The target is a bacterial protein of the DUF2190 family. Its binding site combines a helix-and-loop stretch near the N-terminus with a set of strands bearing both nonpolar and charged side chains.

Target sequence: MTTISQADPVAEAVKNMIPPAQSGISYVAKRYIVEDLASGNANAFAFAVQNPEGVDCIVTNVIVDITTAGGTASSVLDVDVVASATDTGDKIIDGLDLNATGVGDRHDNAGTNGGEPKKWDKKDGTNDYVTGKILVQNAASLAGKVIIEYVPLS

The starting design is a 90-residue minibinder: DEKIKPYIKTIKKNGYEIIILIRQDEEDPYYFEVIILIKNKKGQVLAFPYELYLPGEEFTKKTAKRIVKAVIELLNDVDWSEVKEYFENN

Computed backbone of the complex, before any changes:
Amino acid sequence: MTTISQADPVAEAVKNMIPPAQSGISYVAKRYIVEDLASGNANAFAFAVQNPEGVDCIVTNVIVDITTAGGTASSVLDVDVVASATDTGDKIIDGLDLNATGVGDRHDNAGTNGGEPKKWDKKDGTNDYVTGKILVQNAASLAGKVIIEYVPLS
Amino acid sequence: DEKIKPYIKTIKKNGYEIIILIRQDEEDPYYFEVIILIKNKKGQVLAFPYELYLPGEEFTKKTAKRIVKAVIELLNDVDWSEVKEYFENN
């Protein structure tokens, strides 16, 4: 193969990045938790995550990547910082559609009550869980990932 | 107007799950944020954020796929023993 390719400006910009880990320094200003979404019936939890830090944090975003639709037209997801693995709220994400593949976060799924970053109390504090609850209809086929983006406060 | 959605591509490489998260910078539309998340089997995650200056590009699925292709090639340059040491020291 002797075809001469023109340089893609996007590819050239990426080639100038220092590869992960080669500097010996990991970026730690924001931290990430990545978990699989659990399928389930309405009122089941697609995820429930306790703050792993010994300090209070701010949850700056929750990013939901649906790779398999949940299977029902009206199933939705609410996400919030709450007091237990079985509590729910809607202040981060309110009514994200679970029956479509794609990526959503607090910015495009604010709904009526959501879109806020939230304080995530330290492990074993009062509001130390981030939960995502399946509502309205079942999401029995749901597959994908949740990414919790957060910053420790101290 | 439509909010710009992040783009995510997940691959597996060298025993790790690699999540390539791409989004437009909210403060400066000429910058694209690329975050490479490396997740091990214990569920621990390392994050490597980058800012790409791409003033001639719109944030679209096509542009995001071009970034992903180039990032996958960049991952061939990773020293995976250093990644392992990062996990062991944290």
């Amino acid at each position: 193969m002797t075809t001469i390719s023109q340089a893609d400006p996007v590819a050239e910009a990426v080639k100038n990045m220092i590869p992960p880990a080669q500097s010996g320094i990991s970026y730690v200003a924001k931290r990430y938790i990545v978990e699989d979404l659990a399928s389930g019936n309405a009122n089941a939890f697609a995820f429930a995550v306790q703050n792993p830090e010994g300090v209070d944090c701010i949850v700056t975003n929750v990013i939901v990547d649906i790779t398999t639709a949940g299977g029902t037209a009206s199933s939705v997801l609410d996400v919030d910082v709450v007091a237990s693995a079985t509590d729910t709220g809607d202040k981060i994400i309110d009514g994200l559609d679970l029956n479509a593949t794609g990526v959503g976060d607090r910015h495009d799924n604010a709904g009526t009550n959501g879109g806020e970053p939230k304080k995530w109390d330290k492990k074993d504090g009062t509001n130390d869980y981030v939960t995502g609850k399946i509502l309205v209809q079942n999401a029995a086929s749901l597959a994908g990932k949740v990414i919790i983006e957060y910053v420790p406060l101290s | 107007d439509e909010k710009i959605k992040p783009y995510i591509k997940t691959i597996k490489k060298n025993g790790y799950e690699i999540i390539i998260l791409i989004r437009q910078d909210e403060e400066d539309p000429y910058y694209f944020e690329v975050i490479i998340l490396i997740k091990n089997k214990k569920g621990q995650v390392l994050a490597f954020p980058y800012e790409l200056y791409l003033p001639g590009e719109e944030f679209t699925k096509k542009t995001a796929k071009r970034i992903v292709k180039a990032v996958i090639e960049l991952l061939n340059d990773v020293d995976w023993s250093e990644v392992k040491e990062y996990f062991e020291n944290n």

All structures and outcomes here are computed, and none has been confirmed by experiment. Each mutant is made from, and compared with, the best binder so far, called the incumbent.

What does R23M do in the binder's second strand? It is predicted to weaken binding greatly. Arg23 forms a salt bridge with target Glu149, despite lying near target Lys30, whereas methionine only grazes the target's Tyr32, Ile63 and Glu149. The charge pair probably outweighs the nearby repulsion, and Arg23 stays.

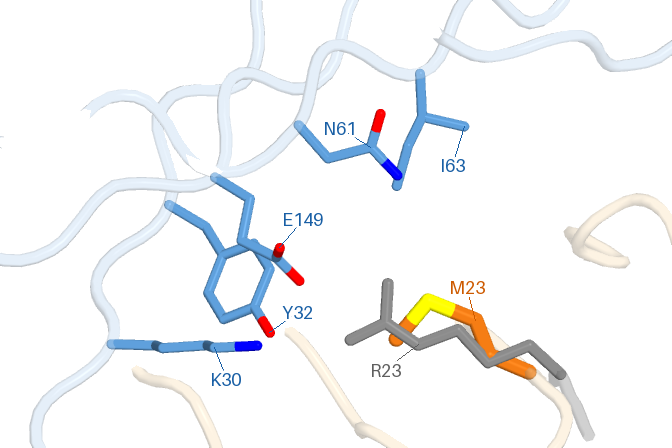
R23M near target Lys30 and Glu149, with the old side chain gray, the new one orange and target residues blue. Only one of the repeated predictions is pictured each time, with dashes for its possible hydrogen bonds; the description keeps to bonds found in a majority of the models.

How does I35F fare in the third strand? It scores far below the incumbent. Both side chains rest against target Tyr32, so the contacts do not explain the loss. The larger, rigid ring may simply fit poorly.

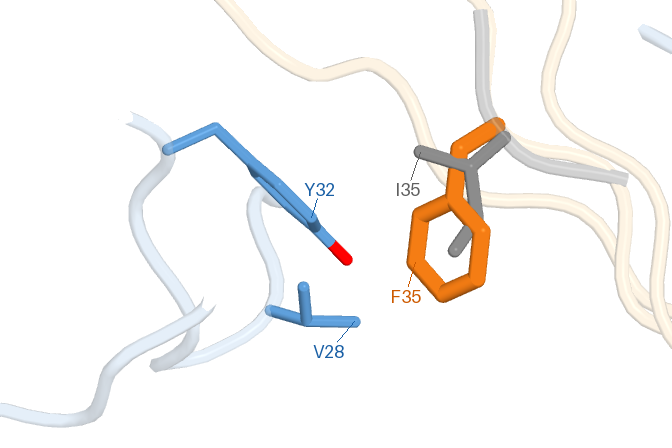
I35F beside target Val28 and Tyr32.

What happens when L37K, Y50H and V83I come together? The calculation strongly disfavors the mutant and cannot place it reliably on the target. In the incumbent, Leu37 meets target Tyr32 and Ile147, Tyr50 meets target Met17 and Ile18, and Val83 just reaches target Ala21. Burying a lysine among nonpolar groups could be costly, but no mutation can be singled out.

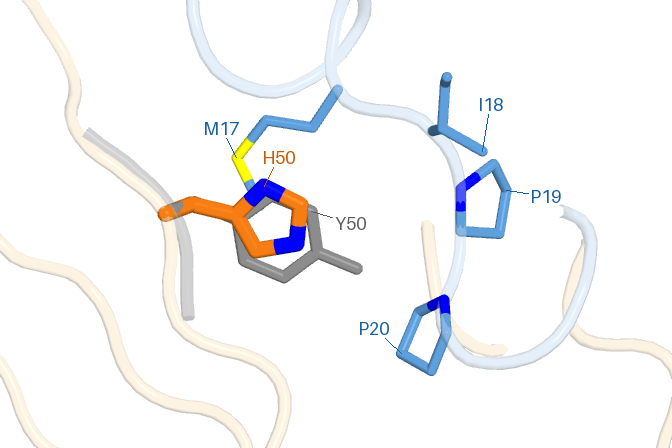
Y50H laid onto the earlier design's pose, near target Met17, Ile18, Pro19 and Pro20.

Does K39Q make a difference in the third strand? It is predicted to be neutral, so Lys39 remains. Glutamine, like lysine, touches target Val34 and hydrogen-bonds to its backbone, which suggests that this contact needs no positive charge.

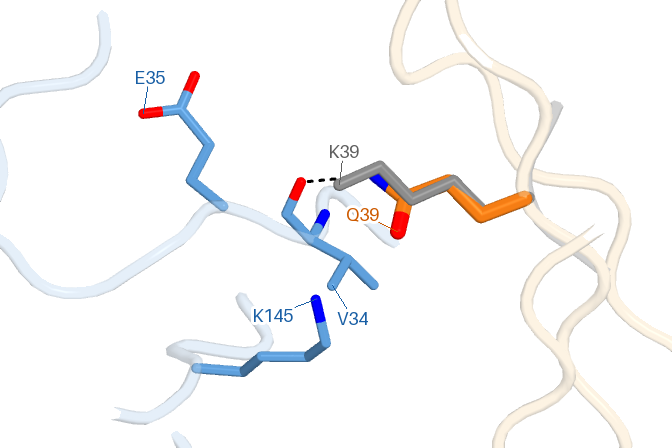
K39Q with target Val34, Glu35 and Lys145.

What about I67L in the first helix? It scores about level with the incumbent and is not adopted. Either isomer lies against target Val10, so this nonpolar contact seems tolerant of a change in branching.

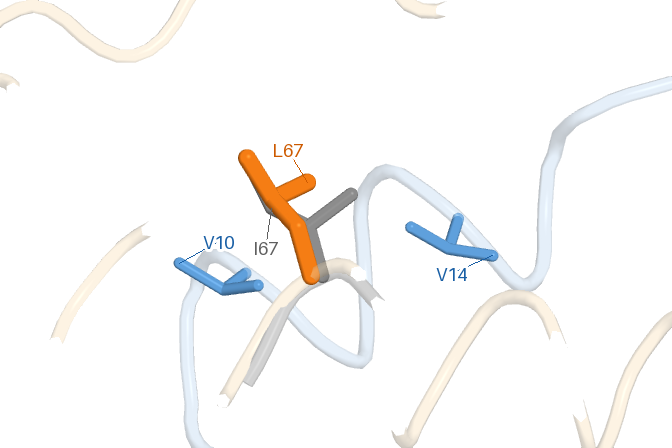
I67L next to target Val10 and Val14.

How does the third strand take I35V? The calculation has no clear preference, and Ile35 is retained. Valine keeps the contact with target Tyr32. Together with I35F, this suggests that the position accepts a smaller branched side chain more readily than a bulky ring.

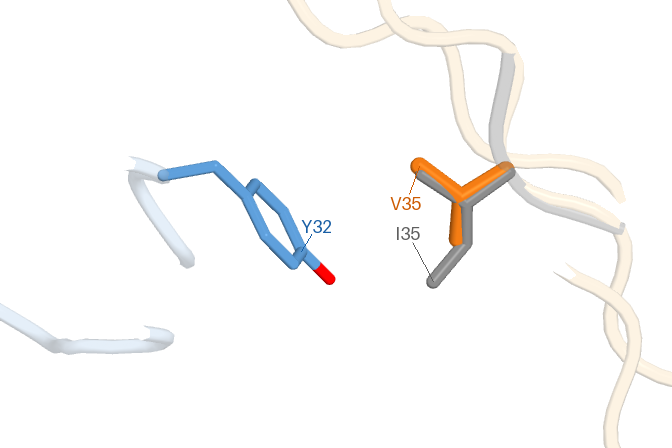
I35V beside target Tyr32.

What is the joint effect of I8V, E57I and A70L? They are predicted to strengthen binding, and all three enter the incumbent. In the first strand, Val8 keeps isoleucine's contacts with target Asp65 and Val103 and adds target Ile147. Loop residue Glu57 lies against target Val10, while its replacement only brushes target Pro9 and Val10. In the first helix, Leu70 adds target Val10 to alanine's contacts with target Ala11 and Val14. A better nonpolar fit is plausible, though some neighboring contacts are lost and the credit cannot be divided.

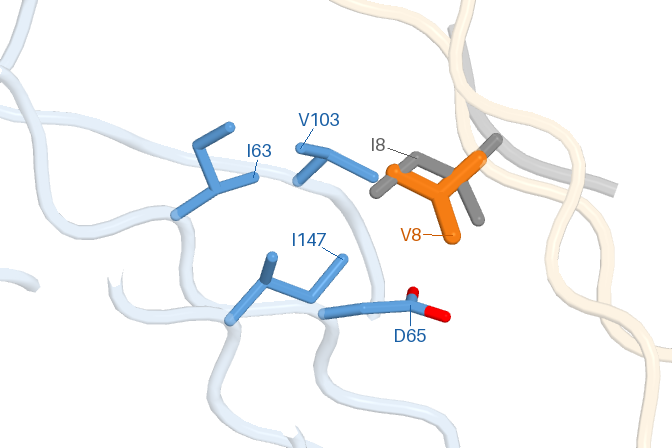
I8V among target Ile63, Asp65, Val103 and Ile147.

Where does A47I, in the fourth strand, leave the design? It scores below the incumbent. Isoleucine preserves alanine's contact with target Tyr32 and also reaches target Arg31. An added contact need not help, and here the extra bulk may crowd the interface.

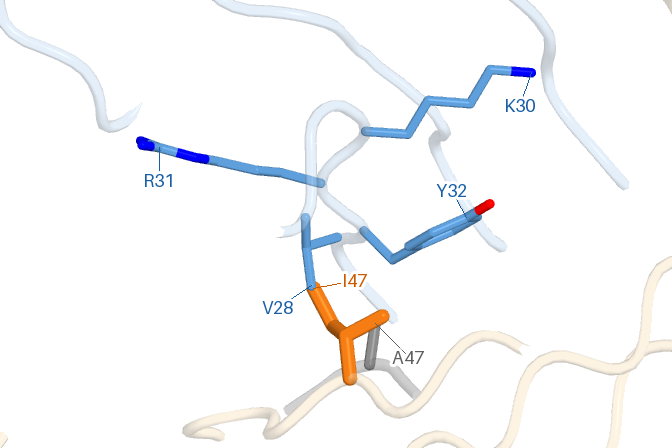
A47I near target Lys30, Arg31 and Tyr32.

How do V8N, T10D and F48Y perform as a set? They are predicted to be deleterious. Asn8 keeps target Val103 but loses target Asp65 and Ile147. Asp10 turns threonine's contact with target Lys145 into a salt bridge, and Tyr48 sits against target Pro20 and Ala21 as phenylalanine does. A polar amide at position 8 may cost more than the salt bridge returns, although these mutations are not tested separately.

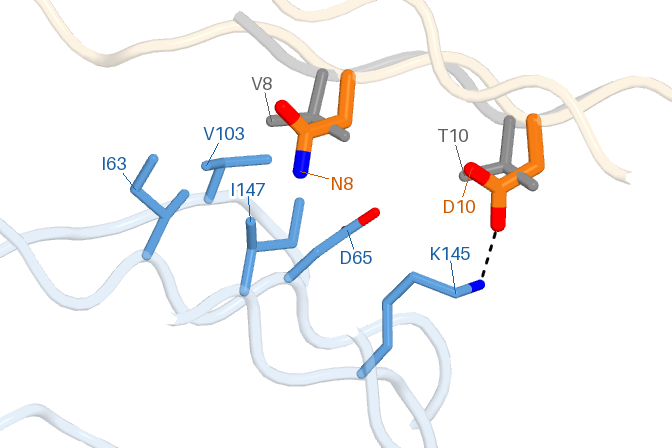
V8N and T10D with target Asp65, Val103, Lys145 and Ile147.

What follows from Y50F in the fourth strand? The calculation favors it, making this the new incumbent. The ring still lies against target Met17 and Ile18, although the hydrogen bond to the Ile18 backbone disappears. Binder Val34 also gains contact with target Met17. Perhaps the hydroxyl's bond does not repay the cost of removing it from water.

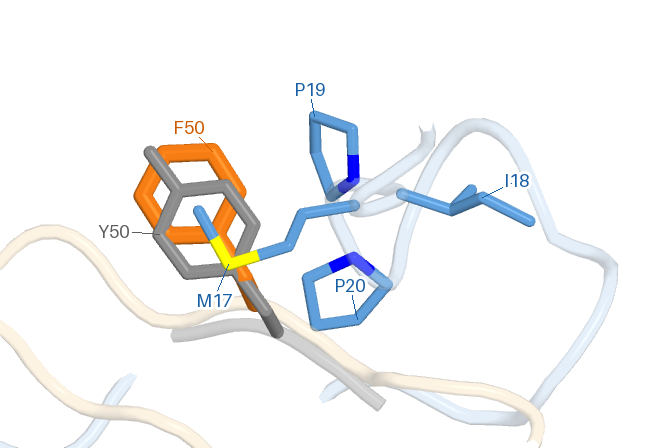
Y50F alongside target Met17, Ile18, Pro19 and Pro20.

What does P6K do in the first strand? It is predicted to be beneficial and is carried forward. Lysine keeps proline's contacts with target Val103 and Asp105 and adds salt bridges to target Asp105 and Asp108. A long, positive side chain appears well suited to this acidic loop.

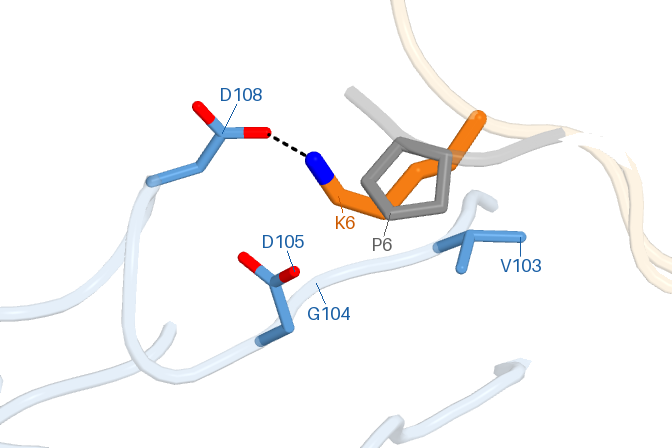
P6K near target Val103, Asp105 and Asp108.

What if L70A restores the original helix residue? Predicted binding is about unchanged, and the incumbent keeps Leu70. Alanine holds on to target Ala11 and Val14 but gives up target Val10, which binder Leu54 now touches. Leucine thus seems dispensable here, hinting that the earlier gain owes more to I8V, E57I or both.

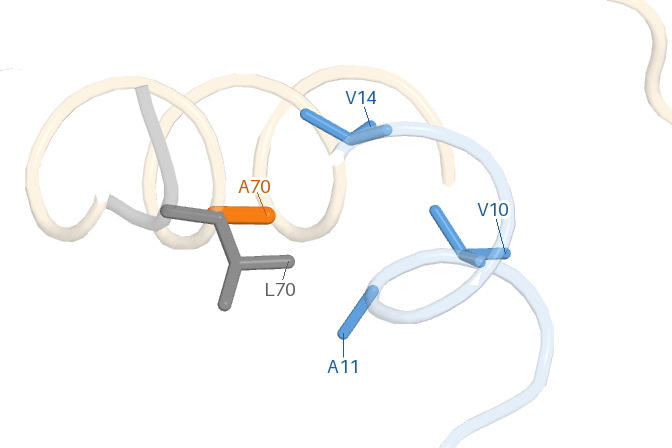
L70A facing target Val10, Ala11 and Val14.

How does P49W fare in the fourth strand? It is disfavored by the calculation. Proline contacts target Pro20 and Tyr27. Tryptophan keeps the former but trades the latter for target Lys30 and Tyr32, hydrogen-bonding to Tyr32. Elsewhere, binder Lys5 loses its salt bridge with target Asp108, so accommodating the large ring may shift the binder.

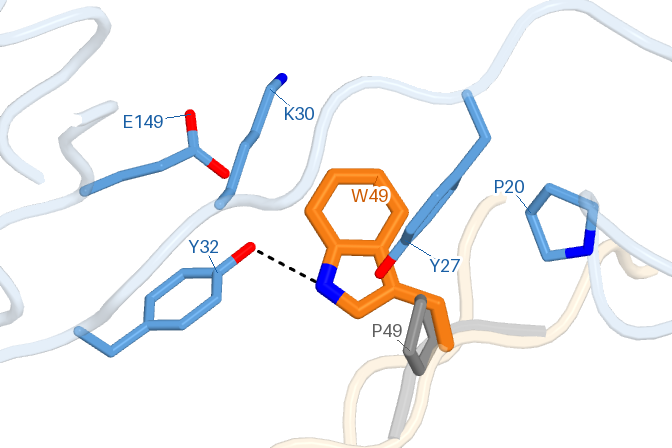
P49W among target Pro20, Tyr27, Lys30 and Tyr32.

What comes of reversing a second-strand charge with E17K? The mutation is predicted to weaken binding. Glu17 pairs with target Lys145, though it also sits near target Asp36. Lysine replaces that pairing with two neighboring positive charges, a likely reason for the decline. The bridge from binder Lys5 to target Asp108 is lost as well.

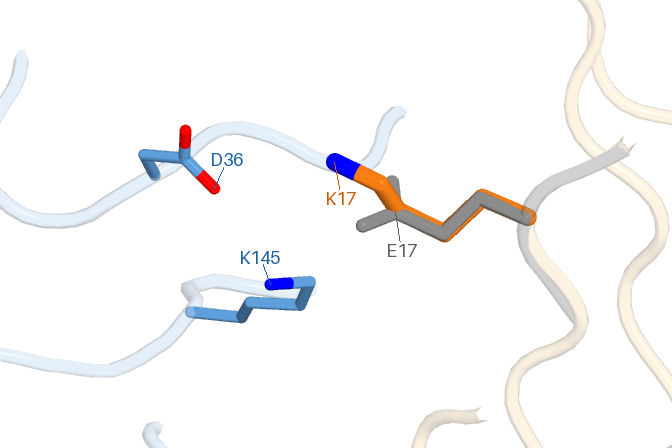
E17K with target Asp36 and Lys145.

How does L37F, in the third strand, compare? The mutant scores below the incumbent. Phenylalanine adds target Val34 to leucine's contacts with target Tyr32 and Ile147. However, binder Lys5, Val8 and Thr10 lose interactions with target Asp108, Ile147 and Lys145, respectively, as though the ring displaces that part of the binder.

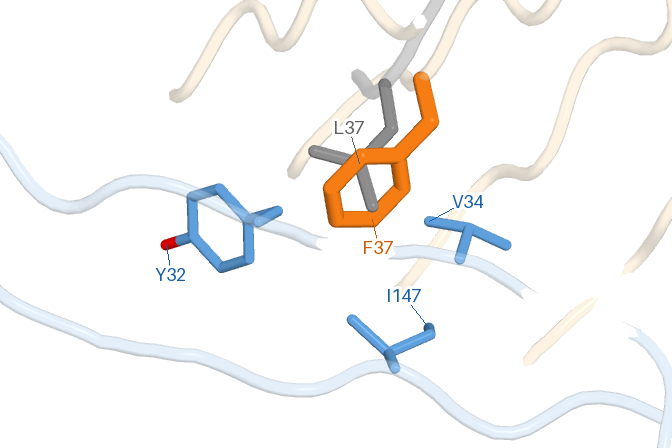
L37F beside target Tyr32, Val34 and Ile147.

What do Y31F, L37Y and A47Y do together? They are predicted to be strongly deleterious. Phe31 reaches target Ile25, where Tyr31 has no consistent partner. Tyr37 adds target Val34, with the same losses elsewhere as L37F. Tyr47 stays against target Tyr32 and hydrogen-bonds to the backbone of target Lys30. Crowding at binder positions 37 and 47 would fit the earlier single mutants, but the individual contributions are unknown.

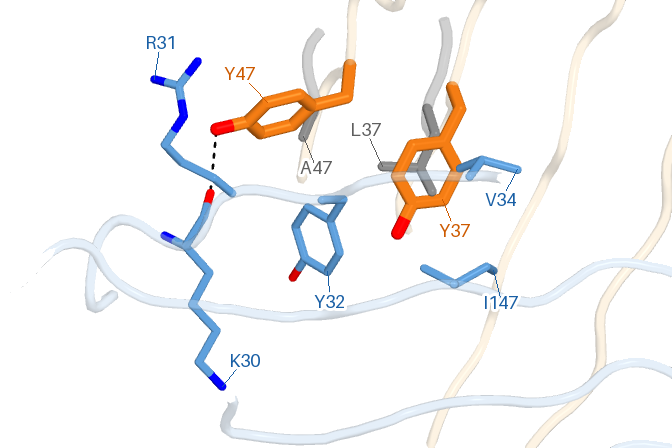
L37Y and A47Y near target Lys30, Tyr32, Val34 and Ile147.

The best design overall is the incumbent established by P6K, which also carries I8V, Y50F, E57I and A70L. It scores far above the starting design, and its interface is predicted with confidence.

Final sequence: DEKIKKYVKTIKKNGYEIIILIRQDEEDPYYFEVIILIKNKKGQVLAFPFELYLPGIEFTKKTAKRIVKLVIELLNDVDWSEVKEYFENN

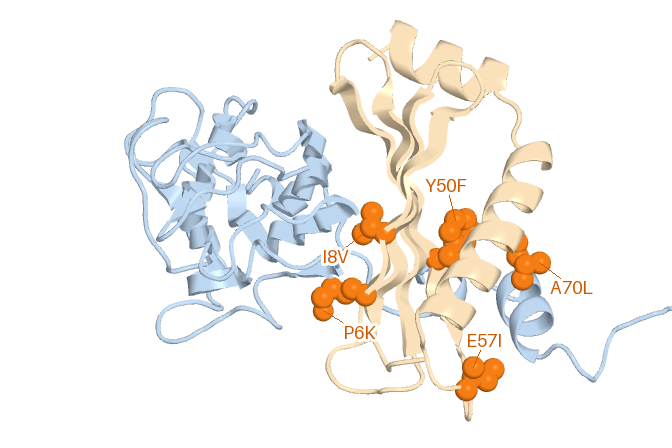
The final complex, with the target pale blue, the binder pale orange and side chains that differ from the start as orange spheres.

Against this target, the predictions favor complementary charges around a compact nonpolar center. The binder's charged positions are best filled by Lys6 facing target Asp105 and Asp108, Glu17 facing target Lys145, and Arg23 facing target Glu149. Around target Tyr32, modest aliphatic side chains are preferred: isoleucine or valine at binder position 35, leucine at 37 and alanine at 47. Phenylalanine is favored over tyrosine at binder position 50, against target Met17 and Ile18, and proline over tryptophan at 49.

Binder Val8 and Ile57 are supported only as part of a group, while positions 39, 67 and 70 tolerate the alternatives tried. The predictions argue against removing the charge at binder position 23, reversing it at 17, or adding bulk near target Tyr32, even when the larger side chain makes new contacts.